How does a small protein grip a surface where greasy side chains lie right beside charged ones? That is the problem posed by this site on a DUF3833 family protein from Sphingomonas, whose strands and loops mix valine, isoleucine and phenylalanine with lysine and arginine. Covering nonpolar surface is generally favorable, while stripping water from a charge has a price.

The target sequence is: MFRKFAPLLIVGLAGCVATSAPPQVDALAPGFAPLAFFDGHTEGRGVLRVIASKPRTVHVTGTGRLGPDGALSLVQRIDQEGKQPRTRTWSLKPNRSGGYSSMLSDATGPVLVATDRGRLHIRFRTKGDVRVEQWLVLEPGGRVARNHLVARKFGLRVAVLDETITKID

The starting binder is a helical minibinder of 84 residues: DEDEDEDEELSEEEYELYLAFVKVFARYADEKGIDDFEDFIFDSSGFDDFMRAFIELYRRSKARKGGGDADDEEMAEALLELLR

Predicted structure:
Amino acid sequence: MFRKFAPLLIVGLAGCVATSAPPQVDALAPGFAPLAFFDGHTEGRGVLRVIASKPRTVHVTGTGRLGPDGALSLVQRIDQEGKQPRTRTWSLKPNRSGGYSSMLSDATGPVLVATDRGRLHIRFRTKGDVRVEQWLVLEPGGRVARNHLVARKFGLRVAVLDETITKID
Amino acid sequence: DEDEDEDEELSEEEYELYLAFVKVFARYADEKGIDDFEDFIFDSSGFDDFMRAFIELYRRSKARKGGGDADDEEMAEALLELLR
Repeated sequence: MFRKFAPLLIVGLAGCVATSAPPQVDALAPGFAPLAFFDGHTEGRGVLRVIASKPRTVHVTGTGRLGPDGALSLVQRIDQEGKQPRTRTWSLKPNRSGGYSSMLSDATGPVLVATDRGRLHIRFRTKGDVRVEQWLVLEPGGRVARNHLVARKFGLRVAVLDETITKID
Repeated sequence: DEDEDEDEELSEEEYELYLAFVKVFARYADEKGIDDFEDFIFDSSGFDDFMRAFIELYRRSKARKGGGDADDEEMAEALLELLR
């Protein structure tokens, strides 16, 4: 997992951001079905790691609704340690090619969403030319998802979020 | 699928660049009194100015013979002067 790690004392903080890996799909888990998973209430808890910073906890509550047009609308309240709470909205609708059309309130351009080898893979840009990539996988039973998010600037990983999301209802 | 894994292995050179970046940025941010690295990195032009200058200084440092950890302190001081 941690390849080419230097022996320097600061390696732990840099290594967690530089070399973190997307979650692996459990062979017993169902493929990720985001409309079903996020319809209703979800609760996420995770750790955000930003370069040169101490890790911070993140708590996310989500309220999703599958509309009559087949689109999911998800509103998330994000409570990050040391920050004011903020709201993020995400919409998601299947398209004809087996992927999804999507919008995110954080995004400054297209939001690309696809299923890849059972993982939900999301890519978008945010303010400040930040490139964000996320992978979500389900655990067996289908009620818990793991989310791995990487943010890059100038091609360098500057932040990683690892989050566990539980479907409440 | 042309998508590469986000956990790409870093070459020794890429890892050294990343460590230099982290050390130099941490020193720069400390001297500038930056308390919230997230806000600085994501919500200010100051980080972009830092990155452009750091990349150029790193390239110059690498072009010198040997390149090494001592260059990190020189780069941090140069960046503090250049971007004051």

Nothing here rests on measurement; every structure and every effect on binding is predicted. Each step makes one or more substitutions in the best binder so far, called the reference, and is judged against it.

If the binder carried F21V+K23L+F47L, would its predicted binding get stronger? Its Phe21 and Lys23, in helix 1, lie against target Ile51 and Leu156 and against target Ile10, respectively, while its Phe47, in helix 3, meets target Lys153. No, predicted binding would weaken greatly instead. No reliable placement of the binder emerges, so there are no new contacts to read. Losing two aromatic rings may remove important packing, but the blame cannot be divided.

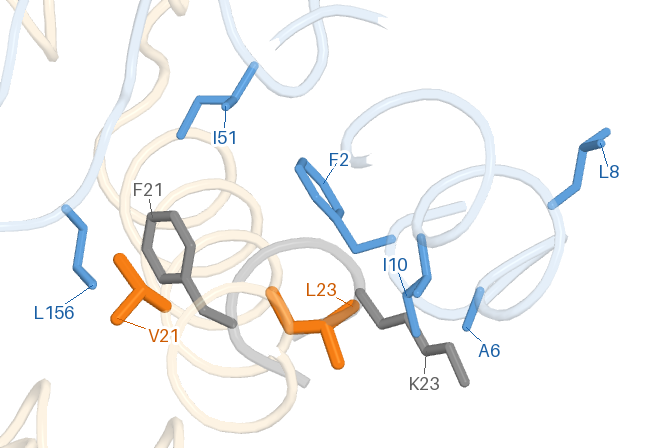
F21V+K23L near target Ile10, Ile51 and Leu156, with old side chains in gray, new ones in orange and target residues in blue. Each close-up shows one of several predicted models, with close polar atoms joined by dashes; the text follows the consensus of the predictions, so the two can differ.

Does E6A hurt or help, given that the binder's loop residue Glu6 forms a salt bridge with target Arg152? Neither, by the prediction. Alanine makes no lasting contact, while binder Glu38 gains a salt bridge with target Arg56. The lost pair may be worth little, as is common for charges exposed to water.

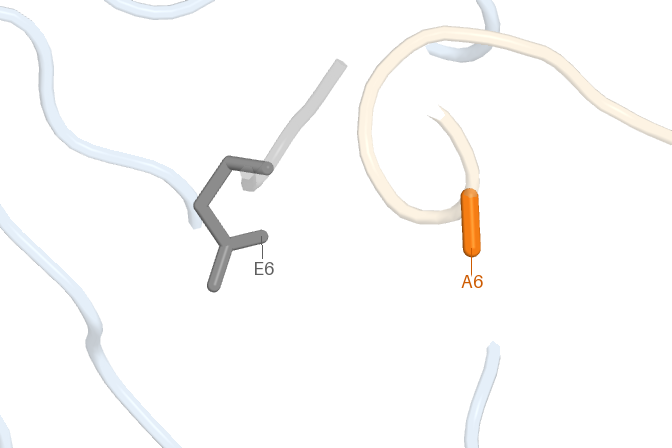
E6A, with the old binder laid onto the new pose and no target residue near enough to draw.

Is Y15I+F25Y+F42Y a gain, a loss or a wash? Binder Tyr15 grazes target Val11, binder Phe25 covers target Ile51 and Ala52, and binder Phe42, in helix 2, sits among target Val130, Ala151, Val158 and Ala159. The computed result is a wash. The binder shifts: its Ile15 has no stable partner, its Tyr25 keeps target Ala52, and its Tyr42 meets target Lys127 and Val130. New packing elsewhere may offset what is lost.

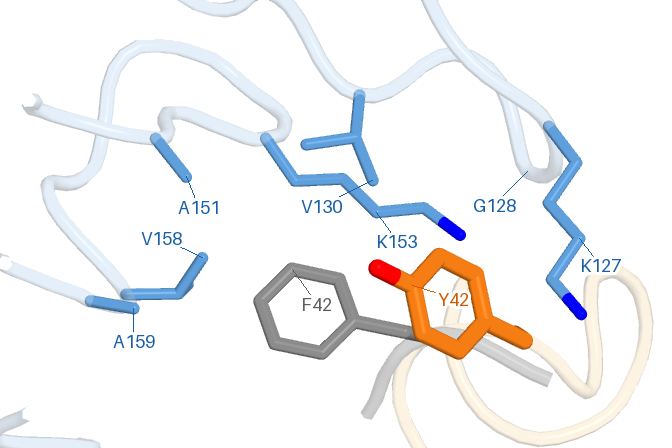
F42Y among target Lys127, Val130, Ala151, Val158 and Ala159.

Would E6D, which shortens the binder side chain paired with target Arg152 but keeps its charge, strengthen predicted binding? No, it would stay about the same. Aspartate holds no steady contact, so two different replacements now suggest that this salt bridge is dispensable.

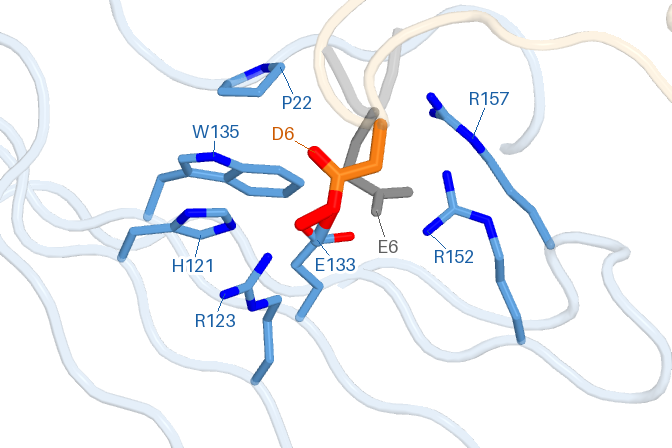
E6D with target Arg123, Arg152 and Arg157.

Does D7E+L10I+E38Y hurt or help? In the binder's opening loop, Asp7 has no regular partner and Leu10 brushes target Ala18. In its helix 2, Glu38 hydrogen-bonds to target Gln80 and leans on target Lys83. The prediction is that it does neither. Both new loop residues stay free, while binder Tyr38 retains those partners and adds target Val50 and Arg56. The binder moves and its Phe25 leaves target Ile51 and Ala52, perhaps cancelling any benefit.

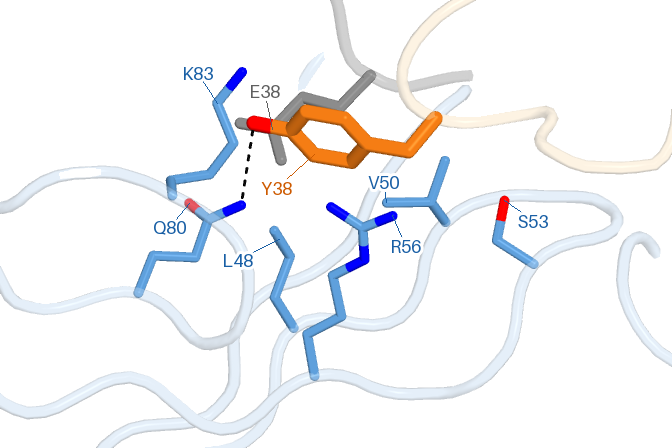
E38Y beside target Val50, Arg56, Gln80 and Lys83.

Binder Leu10 and Tyr15 only skim target Ala18 and Val11, respectively, and the binder's loop residue Asp69 has no steady partner. What of L10I+Y15R+D69E: gain, loss or wash? A predicted wash. Binder Ile10 settles against target Ala18, binder Arg15 just reaches target Thr19, and binder Glu69 remains free. These positions seem too peripheral to matter much.

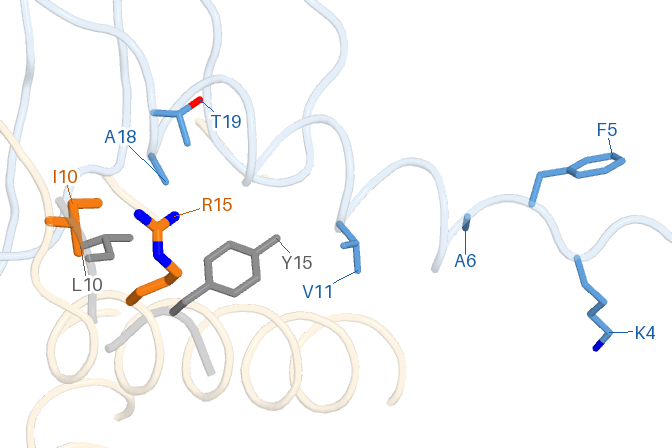
L10I+Y15R near target Val11, Ala18 and Thr19.

In helix 3, binder Asp48 forms a salt bridge with target Lys153 and touches target Phe154. Would D48S make the modelled binding stronger? No, it would weaken instead. Serine still touches the ring but cannot supply a negative charge to the lysine, and binder Phe25 also slips off target Ile51. Because this substitution comes alone, it is good evidence for keeping the aspartate, probably for its salt bridge.

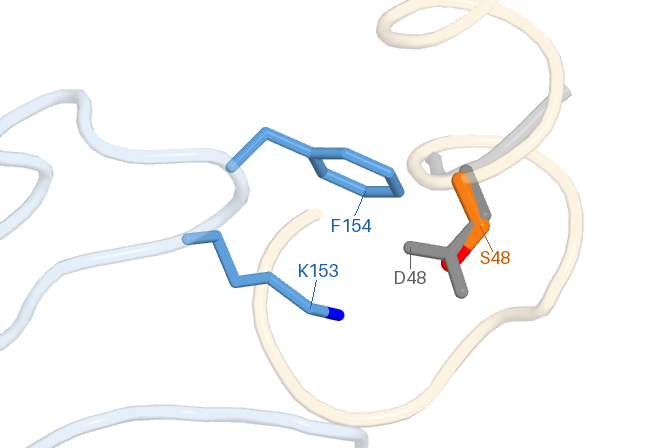
D48S next to target Lys153 and Phe154.

Does E6D+Y15R+E38P hurt or help? It alters the binder residues that pair with target Arg152, graze target Val11, and contact target Gln80 and Lys83. Neither, as computed. Binder Asp6 and Arg15 find no lasting partners, and in a shifted pose binder Pro38 rests against target Val50, Ser53 and Arg56. That packing may compensate for the hydrogen bond that proline's side chain cannot make.

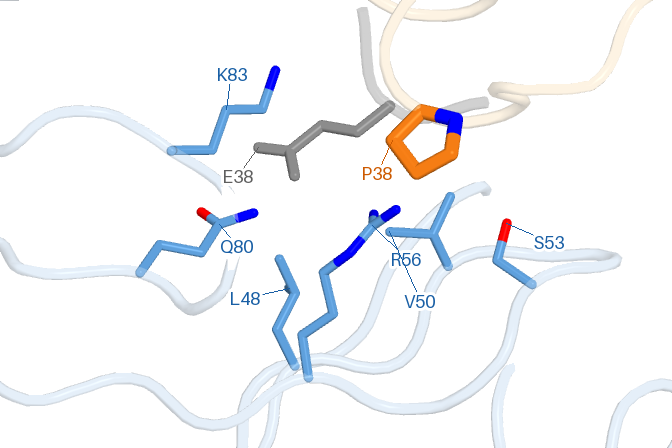
E38P with target Val50, Ser53, Arg56 and Gln80.

Would you call E8Q+A26W+I41F a gain, a loss or a wash? Binder Glu8 and Ala26 lightly touch target Arg157 and Ala52, respectively. Binder Ile41, in helix 2, fits against target Ile51 and Val158, and its backbone hydrogen-bonds to target Lys153. It is a predicted loss. Binder Gln8 skims target Ala21 and Pro22, binder Trp26 covers target Ile10 and Ala52, and binder Phe41 adds target Val50 to the old contacts. However, binder Phe25 loses target Ile51 and Ala52, so the added bulk may displace useful packing.

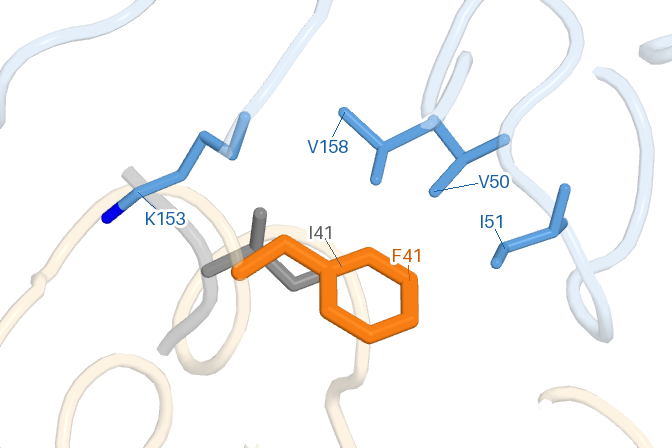
I41F among target Val50, Ile51, Lys153 and Val158.

The reference is still the starting binder, whose Glu38 contacts target Gln80 and Lys83. If it carried E38Q, would predicted binding get stronger? Yes, it would, and E38Q is carried forward in the new reference. The pose adjusts, and binder Gln38 lies against target Val50 while hydrogen-bonding to target Arg56 and Gln80. A neutral amide plausibly tolerates a nonpolar neighbor better than a charge does. Tyrosine and proline, each tried with other substitutions, brought no net gain, so removing the charge may be only part of the explanation.

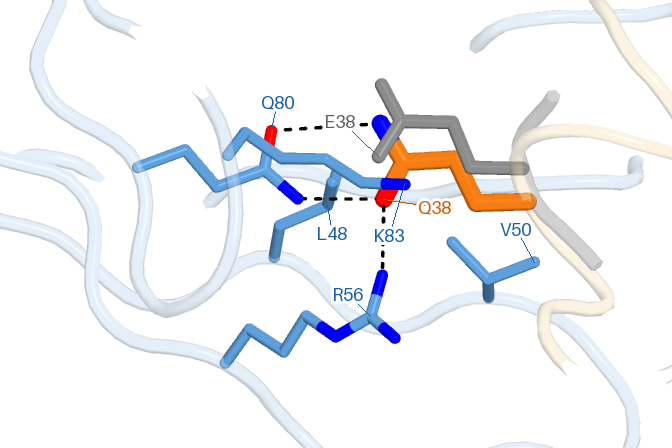
E38Q beside target Val50, Arg56, Gln80 and Lys83.

Does D7E, at a binder loop position with no stable target contact, hurt or help? Neither, in the prediction. The longer side chain also finds no partner, and presumably leaves the same charge out in water.

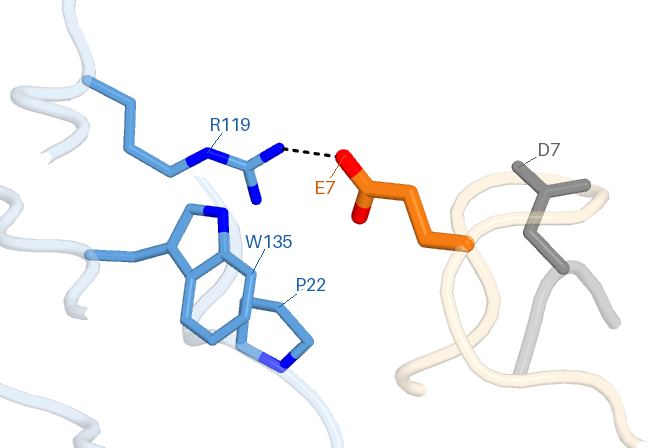
D7E with target Pro22, Arg119 and Trp135.

Binder Phe47 rests its ring against target Lys153, so is F47V a gain, a loss or a wash? A large predicted loss. Valine still touches the lysine, but the backbone hydrogen bond from binder Ile41 to that lysine disappears, as does the contact of binder Phe25 with target Ile51. The ring may brace the surrounding interface in a way that smaller side chains cannot, which would also fit the earlier combination containing F47L.

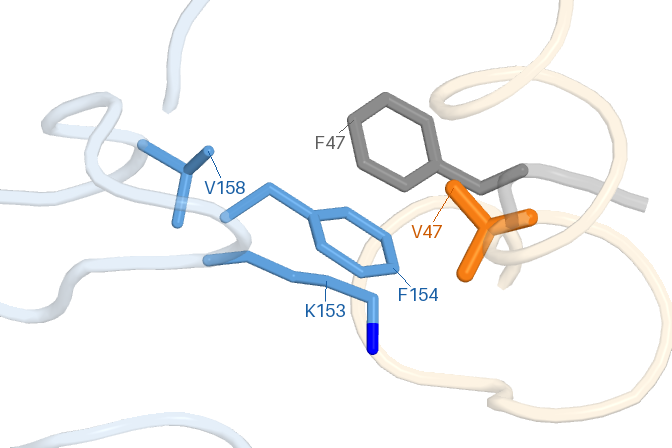
F47V near target Lys153, Phe154 and Val158.

Would the binder be expected to hold more tightly with D5W+F37M+I41S? Its Asp5 is unengaged, its Phe37 touches target Ala52, and its Ile41 contacts target Ile51, Val158 and Lys153. No, expected binding would be far weaker. In a changed pose, binder Trp5 reaches target Arg123, Phe124, Arg131 and Glu133, and binder Met37 meets target Val50 and Ser53, but binder Ser41 holds on to nothing. Losing the central isoleucine is a likely cause, although this step does not isolate it.

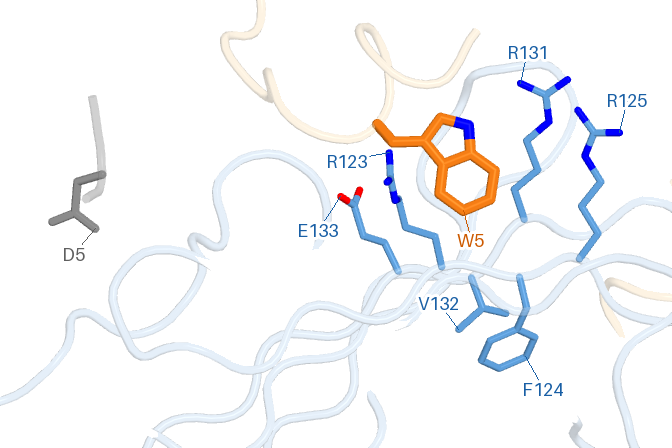
D5W near target Arg123, Phe124, Arg131 and Glu133, with the old binder laid onto the new pose.

Does Y18L+V22L+R52K hurt or help? Binder Tyr18 spans target Ala14, Ala18, Leu156 and Arg157, hydrogen-bonding to that arginine's backbone. Binder Val22 touches target Ile10 and Ala14, and binder Arg52 lies along target Phe154. It hurts predicted binding. The pose shifts, with binder Leu22 adding target Val11 and binder Lys52 keeping target Phe154, while binder Leu18 only grazes target Ala18 and Leu156. Giving up this position's polar link to target Arg157 may outweigh the new salt bridges made by the binder's opening loop.

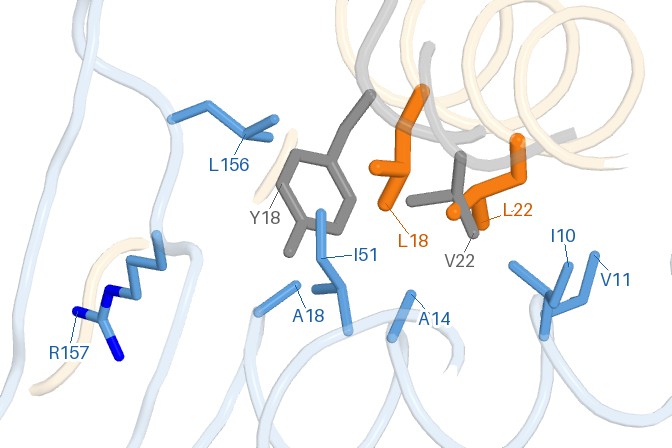
Y18L+V22L with target Ile10, Ala14, Ala18, Leu156 and Arg157.

Is K23R a gain, a loss or a wash, with binder Lys23 now resting against target Val11? A computed wash. Arginine keeps the charge but makes no persistent contact, which suggests that the lysine's contact contributes little.

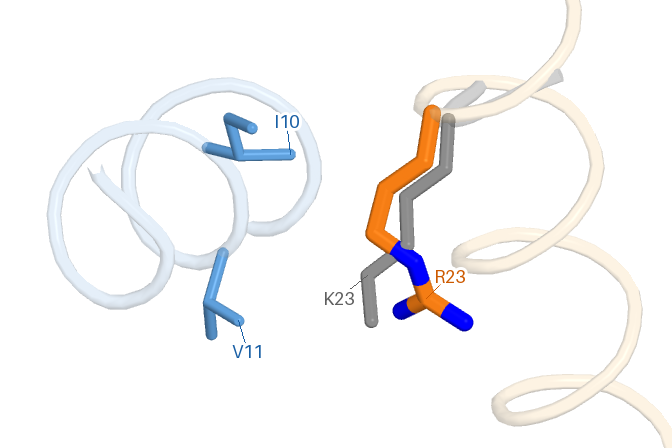
K23R near target Ile10 and Val11.

Binder Glu4 sits in the opening loop without a regular partner. Would E4F strengthen predicted binding? No, it would stay about the same. Phenylalanine finds no partner either, and a nonpolar ring presumably offers little unless it has a surface to cover.

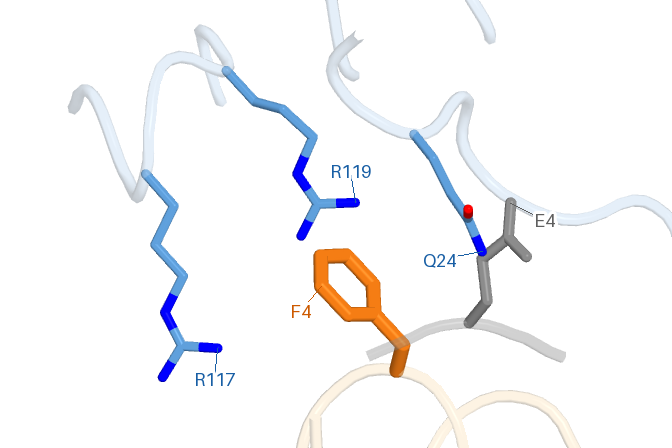
E4F with target Gln24, Arg117 and Arg119.

Does D5V+Y18E+F21L hurt or help? Binder Asp5 is free, binder Tyr18 has its broad packing and its hydrogen bond to the backbone of target Arg157, and binder Phe21 covers target Ile51 and Leu156. It helps predicted binding, and all three substitutions join E38Q in the reference. Binder Val5 stays free, binder Glu18 lies along target Arg157 and forms a salt bridge with it, and binder Leu21 keeps both nonpolar partners. As the pose shifts, binder Val22 and Phe47 reach target Ile51, and binder Leu17 meets target Leu156. The charge pair, which leucine could not offer, and the rearranged packing may both contribute, but no single substitution can take the credit.

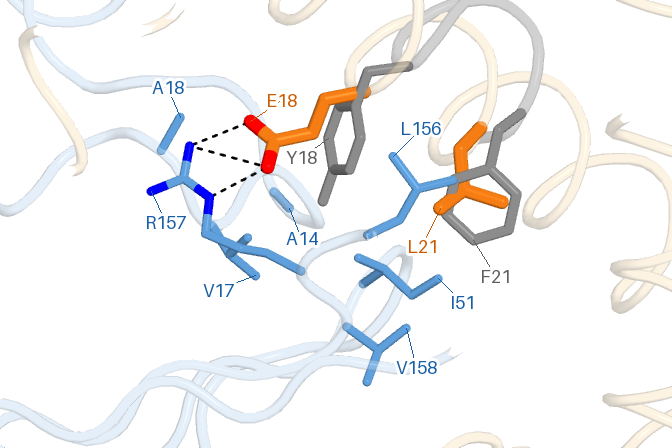
Y18E+F21L beside target Ile51, Leu156 and Arg157.

Gain, loss or wash for E6S+D39L+I41V? Binder Glu6 now brushes target Pro22, binder Asp39 pairs with target Lys83, and binder Ile41 still contacts target Ile51, Val158 and Lys153. A predicted wash, so the reference stands. Binder Ser6 and Leu39 make only glancing contacts, and the shifted pose costs binder Gln38 its hydrogen bond to target Arg56. Binder Val41 meets target Val50 and Val158 and preserves the backbone hydrogen bond, so it seems similar enough to stand in for isoleucine.

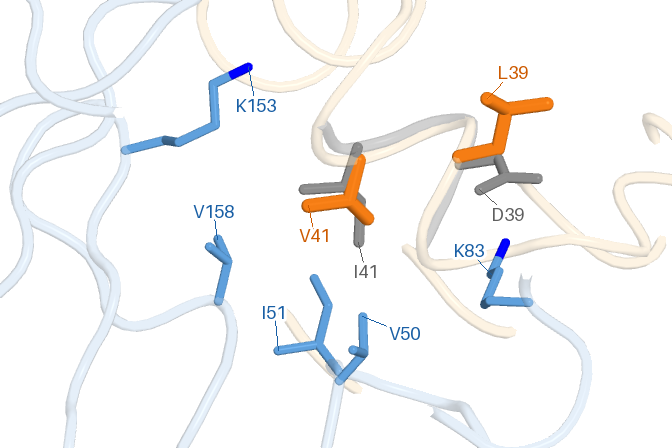
I41V+D39L with target Val50, Ile51, Lys83, Lys153 and Val158.

The best design overall carries D5V+Y18E+F21L+E38Q. Its interface is modelled with confidence, and it is predicted to bind far better than the starting binder.

Its sequence is: DEDEVEDEELSEEEYELELALVKVFARYADEKGIDDFQDFIFDSSGFDDFMRAFIELYRRSKARKGGGDADDEEMAEALLELLR

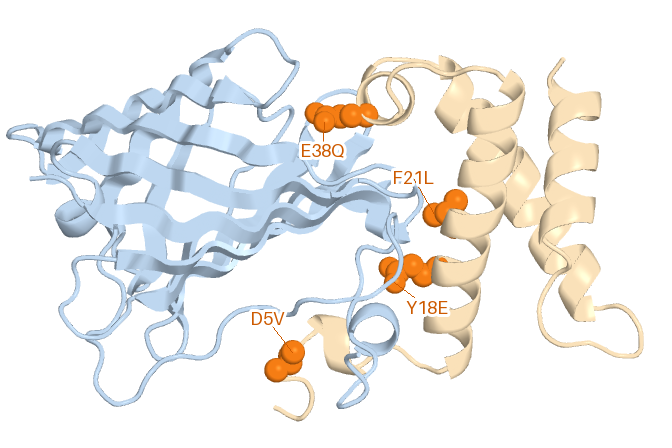
The whole final complex, with the target in pale blue, the binder in pale orange and the side chains of D5V+Y18E+F21L+E38Q as orange spheres.

For this target, the predictions favor a nonpolar center edged with well-placed polar partners. Binder Leu21, Phe25, Ile41, Phe42 and Phe47 cover the patch around target Ile51, Leu156 and Val158, while binder Met51, Arg52 and Ile55 gather around target Phe154. The clearest preferences, each tested alone, are for an aromatic ring at binder position 47, an acid at 48 facing target Lys153, and glutamine at 38 beside target Val50, Arg56 and Gln80. Combined substitutions suggest an acid at binder position 18 facing target Arg157, leucine at 21, and a branched nonpolar side chain such as isoleucine or valine at 41.

The predictions argue against shrinking binder Phe47 or removing the charge of binder Asp48 and, less certainly, against leucine at binder position 18 and either a small polar residue or a bulky ring at 41. They show little return from editing the binder's opening loop, or from adding contacts at the rim while the central packing gives way.